# Side-chain variants of a minibinder against bis(5'-nucleosyl)-tetraphosphatase

The target is a symmetrical bis(5'-nucleosyl)-tetraphosphatase from Actinomycetota, or possibly one domain of it.

Target sequence: MSARVGGELLRRIEADVREHLAEKPRRLAHTLSVAECAESLARSYGVDPALARAAGLLHDWDKADRPEELVTRAREAGVDLGVDLDLVRPLLHGILAARELPERYPELPEEVFRAIEVHTTAAKRMSALDMVVFVADGIEPLRPSTPGIEAVRSLVGRASLEDLFWMSFTGGIEYVIEGGRYLYPGTVDVYNSIAARRARR

Starting minibinder, 83 residues: SDKTPQELAREFLRAVGNPWGYDELIDLFDAMTPEELKEWFRRYRRAMREAAGPDADAAEARFLSDMRNLLGPEEFADAYAAS

Computed backbone of the complex, before any changes:
Amino acid sequence: MSARVGGELLRRIEADVREHLAEKPRRLAHTLSVAECAESLARSYGVDPALARAAGLLHDWDKADRPEELVTRAREAGVDLGVDLDLVRPLLHGILAARELPERYPELPEEVFRAIEVHTTAAKRMSALDMVVFVADGIEPLRPSTPGIEAVRSLVGRASLEDLFWMSFTGGIEYVIEGGRYLYPGTVDVYNSIAARRARR
Amino acid sequence: SDKTPQELAREFLRAVGNPWGYDELIDLFDAMTPEELKEWFRRYRRAMREAAGPDADAAEARFLSDMRNLLGPEEFADAYAAS
């Protein structure tokens, strides 16, 4: 089944994304860069490159809408994160895309949509595909060369995928805290679950 | 409008140095008209120089390098020429 995600489907997905994000040229450029980066990471870590590219192409599909519209849509869709959705606007586009895209792309396996869903929130259990997409989103080549991003980039192929993910995930938490911003309680639960598991290593 | 050059520079440098901040910047720029972007570019370019004091040239060079990556060559050239 996943072996049938081939070049023709990927070209169709890319064409659709280029049209869908046409009014957001910088988001589109980032999206295409993530797709390429995710495919490359997938090859390095033994993950299906076609699935990684597909997830990368689609991960920001709902960034076509304004953040305020995403909150409204999430409420109408019955999204329940246990908090006021206005507090967690940056997390909503992955969740909404994962609900909407299966109907548009029935050819894609569920693990692609799962990777899209958790690329914002993370999860207590991350598949290898989930981690590839999460890491690619944080290190793709268009991002400025900073010490934090370069530290992860330099470890590709040298550190485990789980360690790359952990560095990327904890870096995002540090940014939220340094900015004095609301920290989603679900993110804290994910952090603690993974930290406890890593401490037993 | 009320922000000091130091506040504007800190805001920019923090954003470009982190994936979440980068995401906020590209969303901001995608929502702007070309004229709003040119005005924003001019304001932050100036703030980067003013905040850096003796390091103004290096701070501006870093700002221009980051903005070239964020905007791509055509939009960067338009914003740079207007500033």
């Amino acid at each position: 089944m996943s072996a049938r995600v081939g070049g023709e489907l990927l070209r169709r997905i890319e064409a659709d994304v280029r049209e869908h994000l046409a009014e957001k040229p910088r988001r589109l450029a980032h999206t295409l860069s993530v797709a390429e980066c995710a495919e490359s990471l997938a090859r390095s870590y033994g993950v299906d490159p076609a699935l990684a590219r597909a997830a990368g192409l689609l991960h920001d599909w709902d960034k076509a809408d304004r953040p305020e519209e995403l909150v409204t849509r999430a409420r109408e869709a019955g999204v329940d994160l246990g908090v006021d959705l206005d507090l967690v606007r940056p997390l909503l586009h992955g969740i909404l895309a994962a609900r909407e895209l299966p109907e548009r792309y029935p050819e894609l396996p569920e693990e692609v949509f799962r990777a899209i869903e958790v690329h914002t929130t993370a999860a207590k259990r991350m598949s290898a595909l989930d981690m590839v997409v999460f890491v690619a989103d944080g290190i793709e080549p268009l991002r400025p060369s900073t010490p934090g991003i370069e530290a992860v980039r330099s470890l590709v192929g040298r550190a485990s995928l789980e360690d790359l993910f952990w560095m990327s995930f904890t870096g995002g938490i540090e940014y939220v805290i340094e900015g004095g911003r609301y920290l989603y309680p679900g993110t804290v639960d994910v952090y603690n679950s993974i930290a406890a598991r890593r401490a037993r290593r | 409008s009320d922000k000091t050059p130091q506040e504007l520079a800190r805001e920019f440098l923090r954003a470009v140095g982190n994936p979440w901040g980068y995401d906020e910047l590209i969303d901001l720029f995608d929502a702007m008209t070309p004229e709003e972007l040119k005005e924003w570019f001019r304001r932050y370019r100036r703030a980067m120089r003013e905040a850096a004091g003796p390091d103004a040239d290096a701070a501006e060079a870093r700002f221009l390098s980051d903005m070239r990556n964020l905007l791509g060559p055509e939009e960067f050239a338009d914003a740079y020429a207007a500033s």

The site on the target comprises a basic patch (K24, R26, R27, K63), a loop spanning L142 to T146, and a helix where Y175 lies beside G171 and G172. The binder engages it mainly through helix 2.

All structures and outcomes here reflect computational prediction rather than laboratory measurement. Each variant is compared with its parent, the best design up to that point.

## 1. R62→T

Binder R62, in helix 4, only grazes target T146. For the R62→T variant, predicted binding is about unchanged. Threonine makes no consistent contact, suggesting that this peripheral position contributes little. The parent stays.

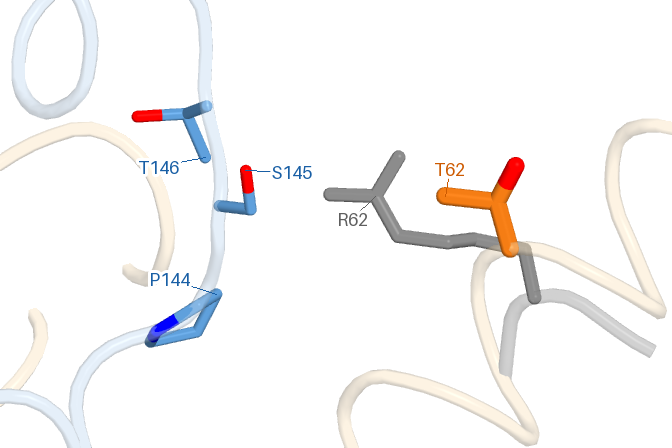
R62→T near target P144, S145 and T146, with the old side chain in gray, the new one in orange and target residues in blue. Here and below, any dashes link polar atoms that lie close in one sampled model; some don't hold up in repeat predictions, and the text doesn't count them.

## 2. I26→R

Binder I26, in helix 2, rests against target R26, R27 and H30. The I26→R swap weakens predicted affinity and is dropped. The new arginine merely brushes target R26, H30 and E140, and binder W20, Y22 and F29 lose some packing. A flexible cation probably fits this basic surface less well than a compact hydrophobic group.

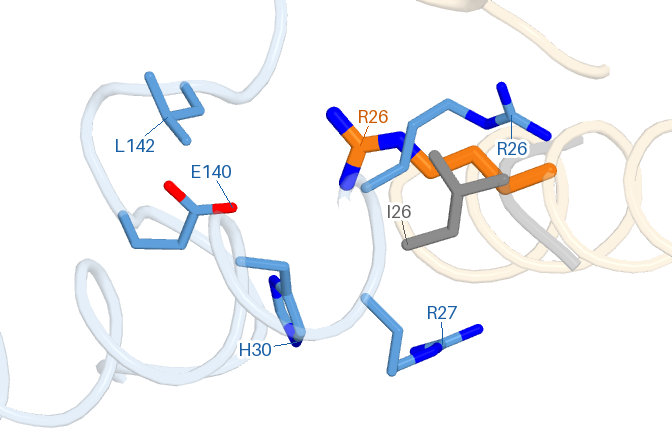
I26→R with target R26, R27, H30 and E140.

## 3. R14→H

Binder R14, in helix 1, lies against target Y175. Owing to R14→H, the modelled complex strengthens. Histidine contacts target Y175, E178 and G179 and hydrogen-bonds to the backbone of Y175 and G179, while binder P19 gains contact with target I149. A shorter side chain may suit this end of the target helix better than the long, charged arginine. This variant becomes the parent.

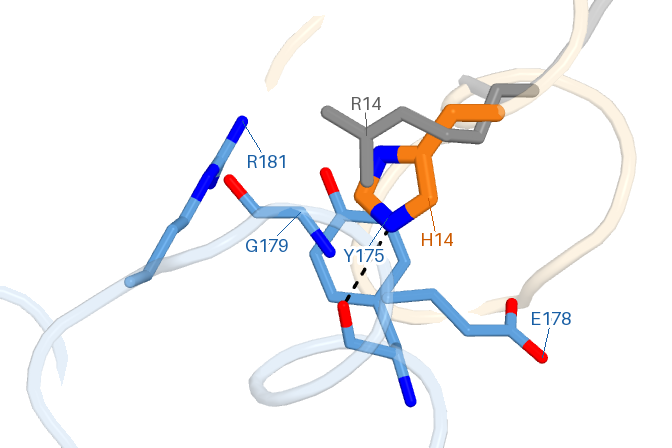
R14→H with target Y175, E178, G179 and R181.

## 4. N18→H

Binder N18, in the loop before helix 2, hydrogen-bonds to the target G171 backbone and leans on Y175. N18→H is expected to leave binding much as it is. Histidine preserves these contacts and adds packing and a backbone hydrogen bond at target G172, apparently without net benefit. The parent keeps asparagine.

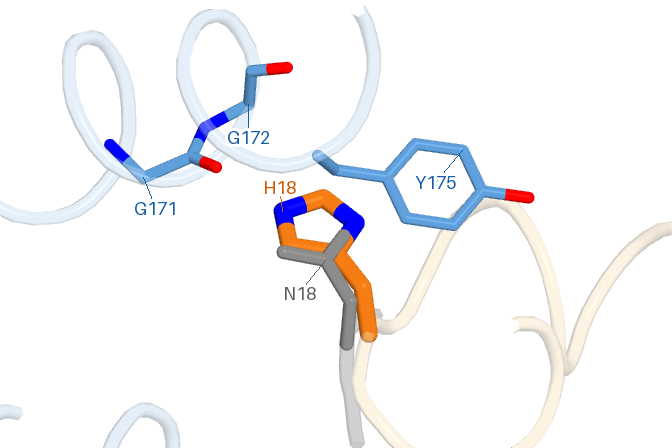
N18→H with target G171, G172 and Y175.

## 5. W20→H

In the parent, W20 of helix 2 covers target G172 and Y175. For the W20→H variant, binding is predicted to persist at about the same level. Histidine meets the same residues, so the large indole ring seems dispensable. The swap is not carried forward.

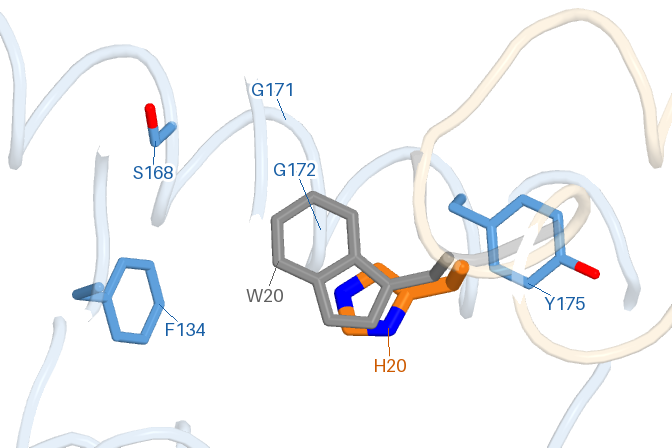
W20→H with target G171, G172 and Y175.

## 6. D23→F

Binder D23, in helix 2, forms salt bridges with target R27 and R143 and a backbone hydrogen bond with R27, although it lies near the like-charged D137. D23→F greatly weakens predicted affinity and is dropped. Phenylalanine lies against target R27, H30 and R143 but cannot pair with their charges, and binder N18, Y22 and I26 also lose contacts. Bridging the arginines probably far outweighs any repulsion from target D137.

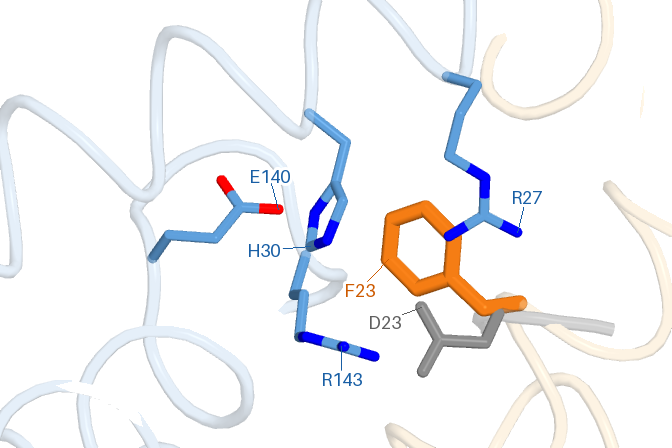
D23→F with target R27, H30, E140 and R143.

## 7. N18→Q + L71→V

Binder N18 contacts target G171 and Y175, while binder L71, in helix 4, skims target R26. Owing to N18→Q + L71→V, the computed complex weakens, and the parent stays. Glutamine remains on target Y175 but hydrogen-bonds to E178 instead of G171, and valine settles against target R26. Binder H14 loses its hydrogen bonds to the target backbone. This rearrangement may contribute, but the effects of the swaps cannot be separated.

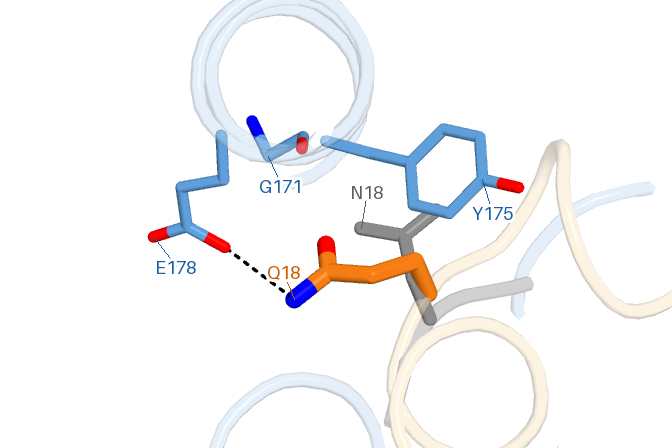
N18→Q with target G171, Y175 and E178.

## 8. N18→L

This swap removes the amide through which binder N18 bonds to the target G171 backbone. N18→L is expected to leave binding roughly as is. Leucine nestles against target G171, E174 and Y175, and binder V16 and Y22 gain contacts. Added packing may offset the missing hydrogen bond. The parent is retained.

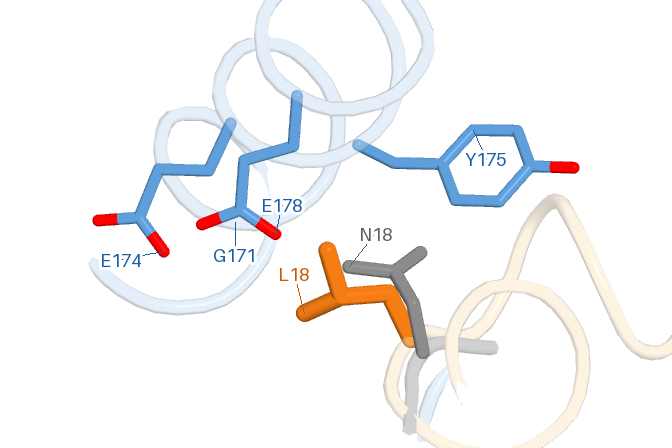
N18→L with target G171, E174, Y175 and E178.

## 9. P19→E + D30→L

Binder P19, at the start of helix 2, sits against target G138, R143 and I149, with a backbone hydrogen bond to R143. Further along, binder D30 contacts target K24, forms a salt bridge with R26 and hydrogen-bonds to the backbone of R26 and R27. For the P19→E + D30→L variant, predicted binding deteriorates sharply. The binder can no longer be placed reliably, so no new contacts can be described. Disturbing both ends of the helix is a plausible cause, and neither swap is kept.

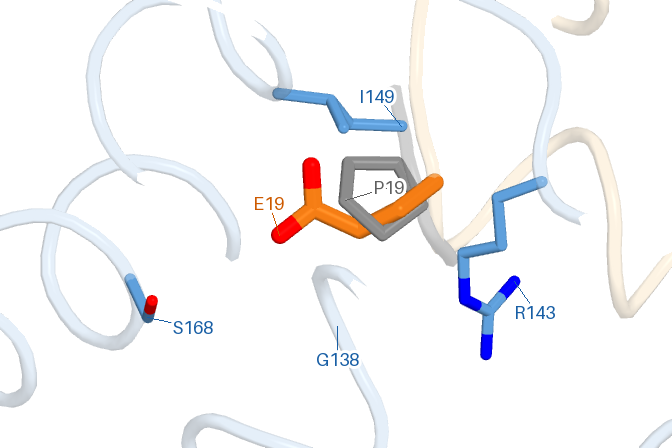
P19→E with target G138, R143 and I149.

## 10. D30→T

Here binder D30, which engages target K24, R26 and R27, changes alone. D30→T greatly weakens predicted affinity and is dropped. Threonine retains only the contact with target K24, and the distant binder H14 loses its backbone hydrogen bonds. Aspartate probably serves as an anchor because its carboxylate can pair with arginine while accepting hydrogen bonds from backbone amides at the start of a target helix.

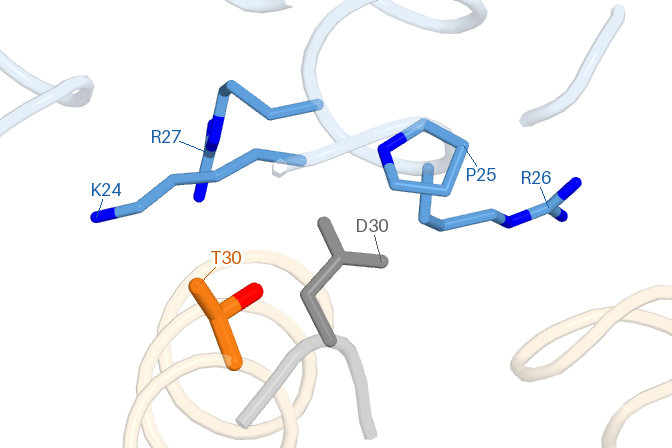
D30→T with target K24, P25, R26 and R27.

## 11. F29→E

Binder F29, in helix 2, presses against target R26 and makes a backbone hydrogen bond with it. Owing to F29→E, the modelled complex weakens severely, and the parent stays. Glutamate still touches target R26, but the hydrogen bond disappears and no salt bridge forms. The aromatic ring may position the arginine or support the binder's fold in a way that an opposite charge cannot.

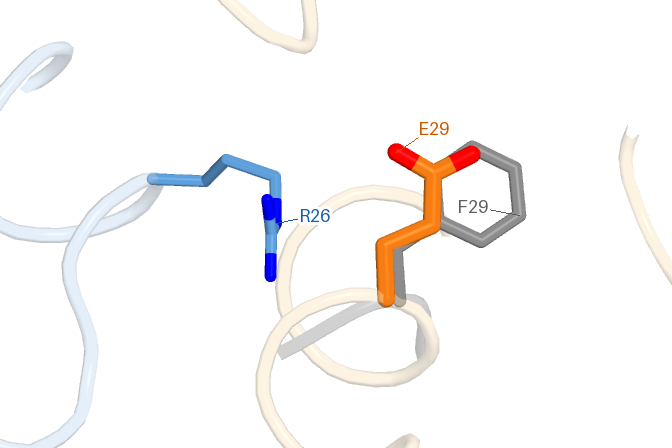
F29→E with target R26.

## 12. F29→D

A shorter acid now replaces binder F29 beside target R26. F29→D is expected to weaken binding greatly. Aspartate has no stable contact with the target, and a new salt bridge between binder D30 and target K24 does not compensate. The results for both acids suggest that this position needs nonpolar bulk. The parent keeps phenylalanine.

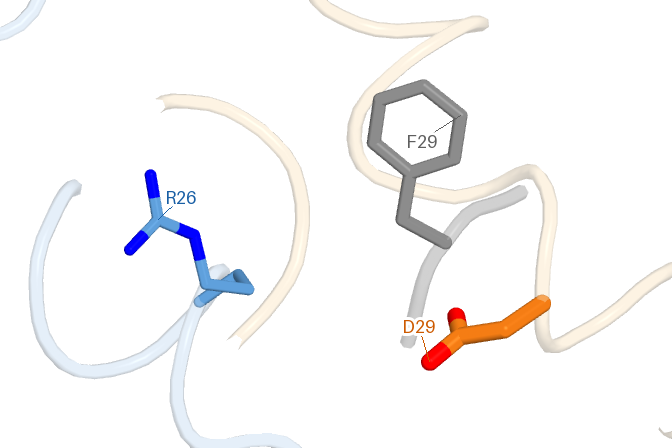
F29→D with target R26.

## 13. I26→Y + E75→I

Binder I26 contacts target R26, R27 and H30, and binder E75, in helix 5, forms a salt bridge with target R26. For the I26→Y + E75→I variant, predicted binding deteriorates. Tyrosine preserves the packing and adds a hydrogen bond to target E140, whereas the new isoleucine scarcely reaches target R26. Binder L70 and L71 gain backbone hydrogen bonds to that arginine as binder F29 loses its own. The lost salt bridge or the larger ring could be responsible, and neither swap is kept.

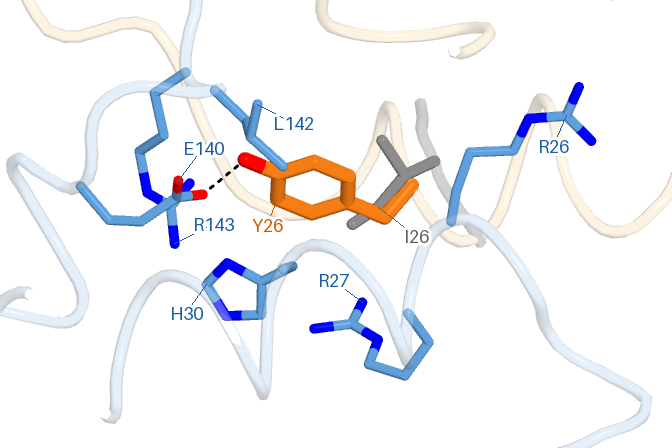
I26→Y with target R26, R27, H30 and E140.

## 14. N18→H + P19→K

Binder N18 meets target G171 and Y175, and its neighbor P19 meets target G138, R143 and I149. N18→H + P19→K leaves predicted affinity about where it was. Histidine hydrogen-bonds to the target G172 backbone. Lysine stays against target G138 and R143, adding a salt bridge with D137 and a hydrogen bond to the F134 backbone. These gains may be offset by the cost of burying a charge or losing proline's rigidity. The parent stays.

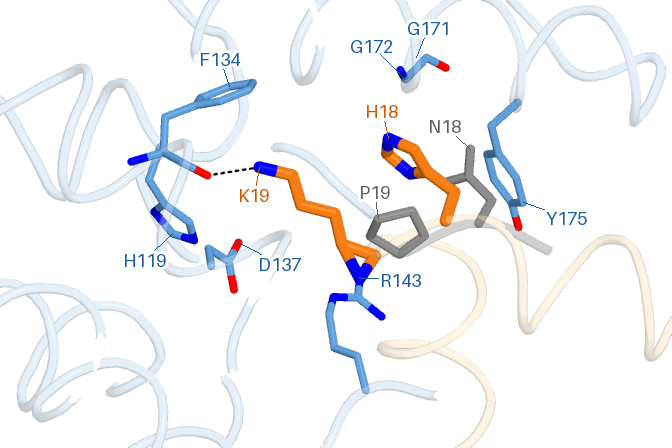
N18→H + P19→K with target F134, D137, R143, G172 and Y175.

## 15. H14→D

Binder H14 contacts target Y175, E178 and G179, with hydrogen bonds to the backbone there. With H14→D, the modelled complex holds about as before. Aspartate only brushes target Y175, and binder N18 loses its bond to target G171, so the contacts do not explain the result. The earlier gain may owe more to removing arginine than to histidine's particular bonds. The parent keeps histidine.

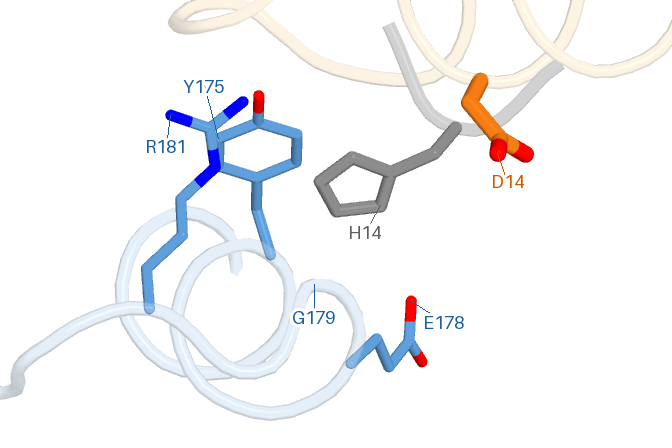
H14→D with target Y175, E178, G179 and R181.

## 16. G17→S + W20→I

Binder G17, at the end of helix 1, lightly touches target T146, while binder W20 covers target G172 and Y175. G17→S + W20→I is expected to improve binding, and the variant becomes the parent. Serine grazes target T146 and Y175, and isoleucine keeps the tryptophan's partners. Binder Y22 gains a hydrogen bond to the target L142 backbone, though binder H14 and P19 lose bonds to target G179 and R143, respectively. The contacts offer no clear explanation, and neither swap can be credited alone.

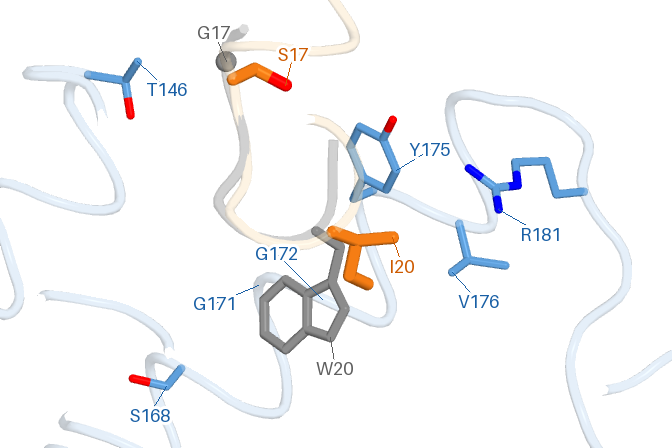
G17→S + W20→I with target T146, G172, Y175 and V176.

## 17. Y22→Q

Binder Y22, in helix 2, lies along target L142, R143 and P144 and hydrogen-bonds to the L142 backbone. For the Y22→Q variant, predicted binding improves. Glutamine rests on target P144 and bonds to its backbone. Binder D66 and N69 now reach that proline too, and binder P19 regains its backbone hydrogen bond with target R143. The slimmer side chain may let helix 4 approach the target loop. The swap is kept.

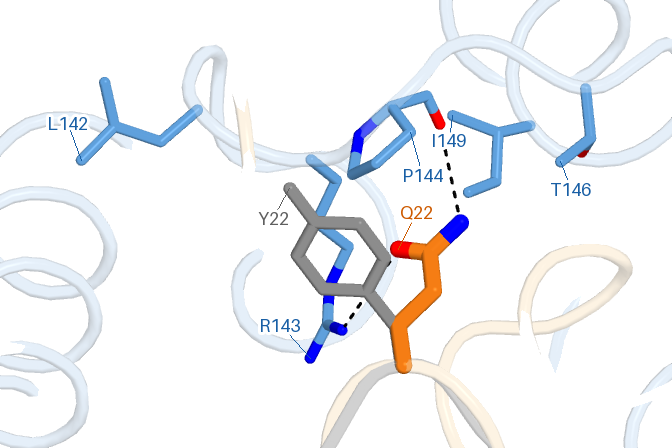
Y22→Q with target L142, R143 and P144.

## 18. N18→E

Binder N18 still bonds to the target G171 backbone and leans on Y175. N18→E leaves predicted affinity essentially as is. Glutamate lies against target G171 and Y175 and bonds to the G172 backbone instead, apparently an even exchange. The parent is retained.

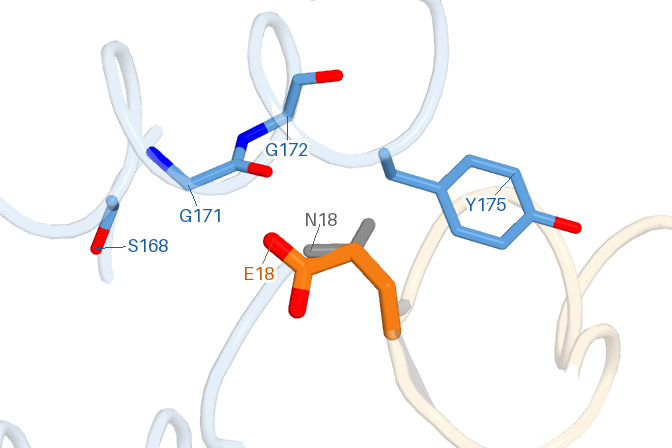
N18→E with target G171, G172 and Y175.

## Final design and target preferences

The best design carries R14→H + G17→S + W20→I + Y22→Q. Its interface is modelled with confidence, and its predicted binding is far better than that of the starting design.

Final sequence: SDKTPQELAREFLHAVSNPIGQDELIDLFDAMTPEELKEWFRRYRRAMREAAGPDADAAEARFLSDMRNLLGPEEFADAYAAS

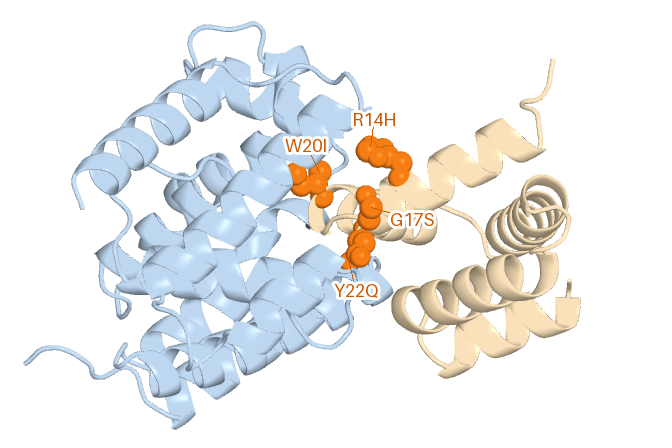
The final complex, with the target in pale blue, the binder in pale orange and side chains that differ from the start as orange spheres.

The predictions favor a binder whose helix 2 meets the basic patch with both acids and nonpolar groups. Binder D23 bridges target R27 and R143, binder D30 grips target R26 and the adjoining backbone, and binder I26 and F29 supply hydrophobic and aromatic packing. Binder E24, D27 and E75 add salt bridges, although none is tested alone.

Toward the target loop and the Y175 helix, the predictions favor moderately sized binder side chains: histidine or aspartate at position 14, serine at 17 together with isoleucine at 20, and glutamine at 22. Position 18 accepts asparagine, histidine, leucine or glutamate about equally, and extra contacts there bring no evident gain.

The changes to avoid on the binder are removing the carboxylate at 23 or 30, placing arginine at 26, and replacing the ring at 29 with an acid, even though it faces a target arginine.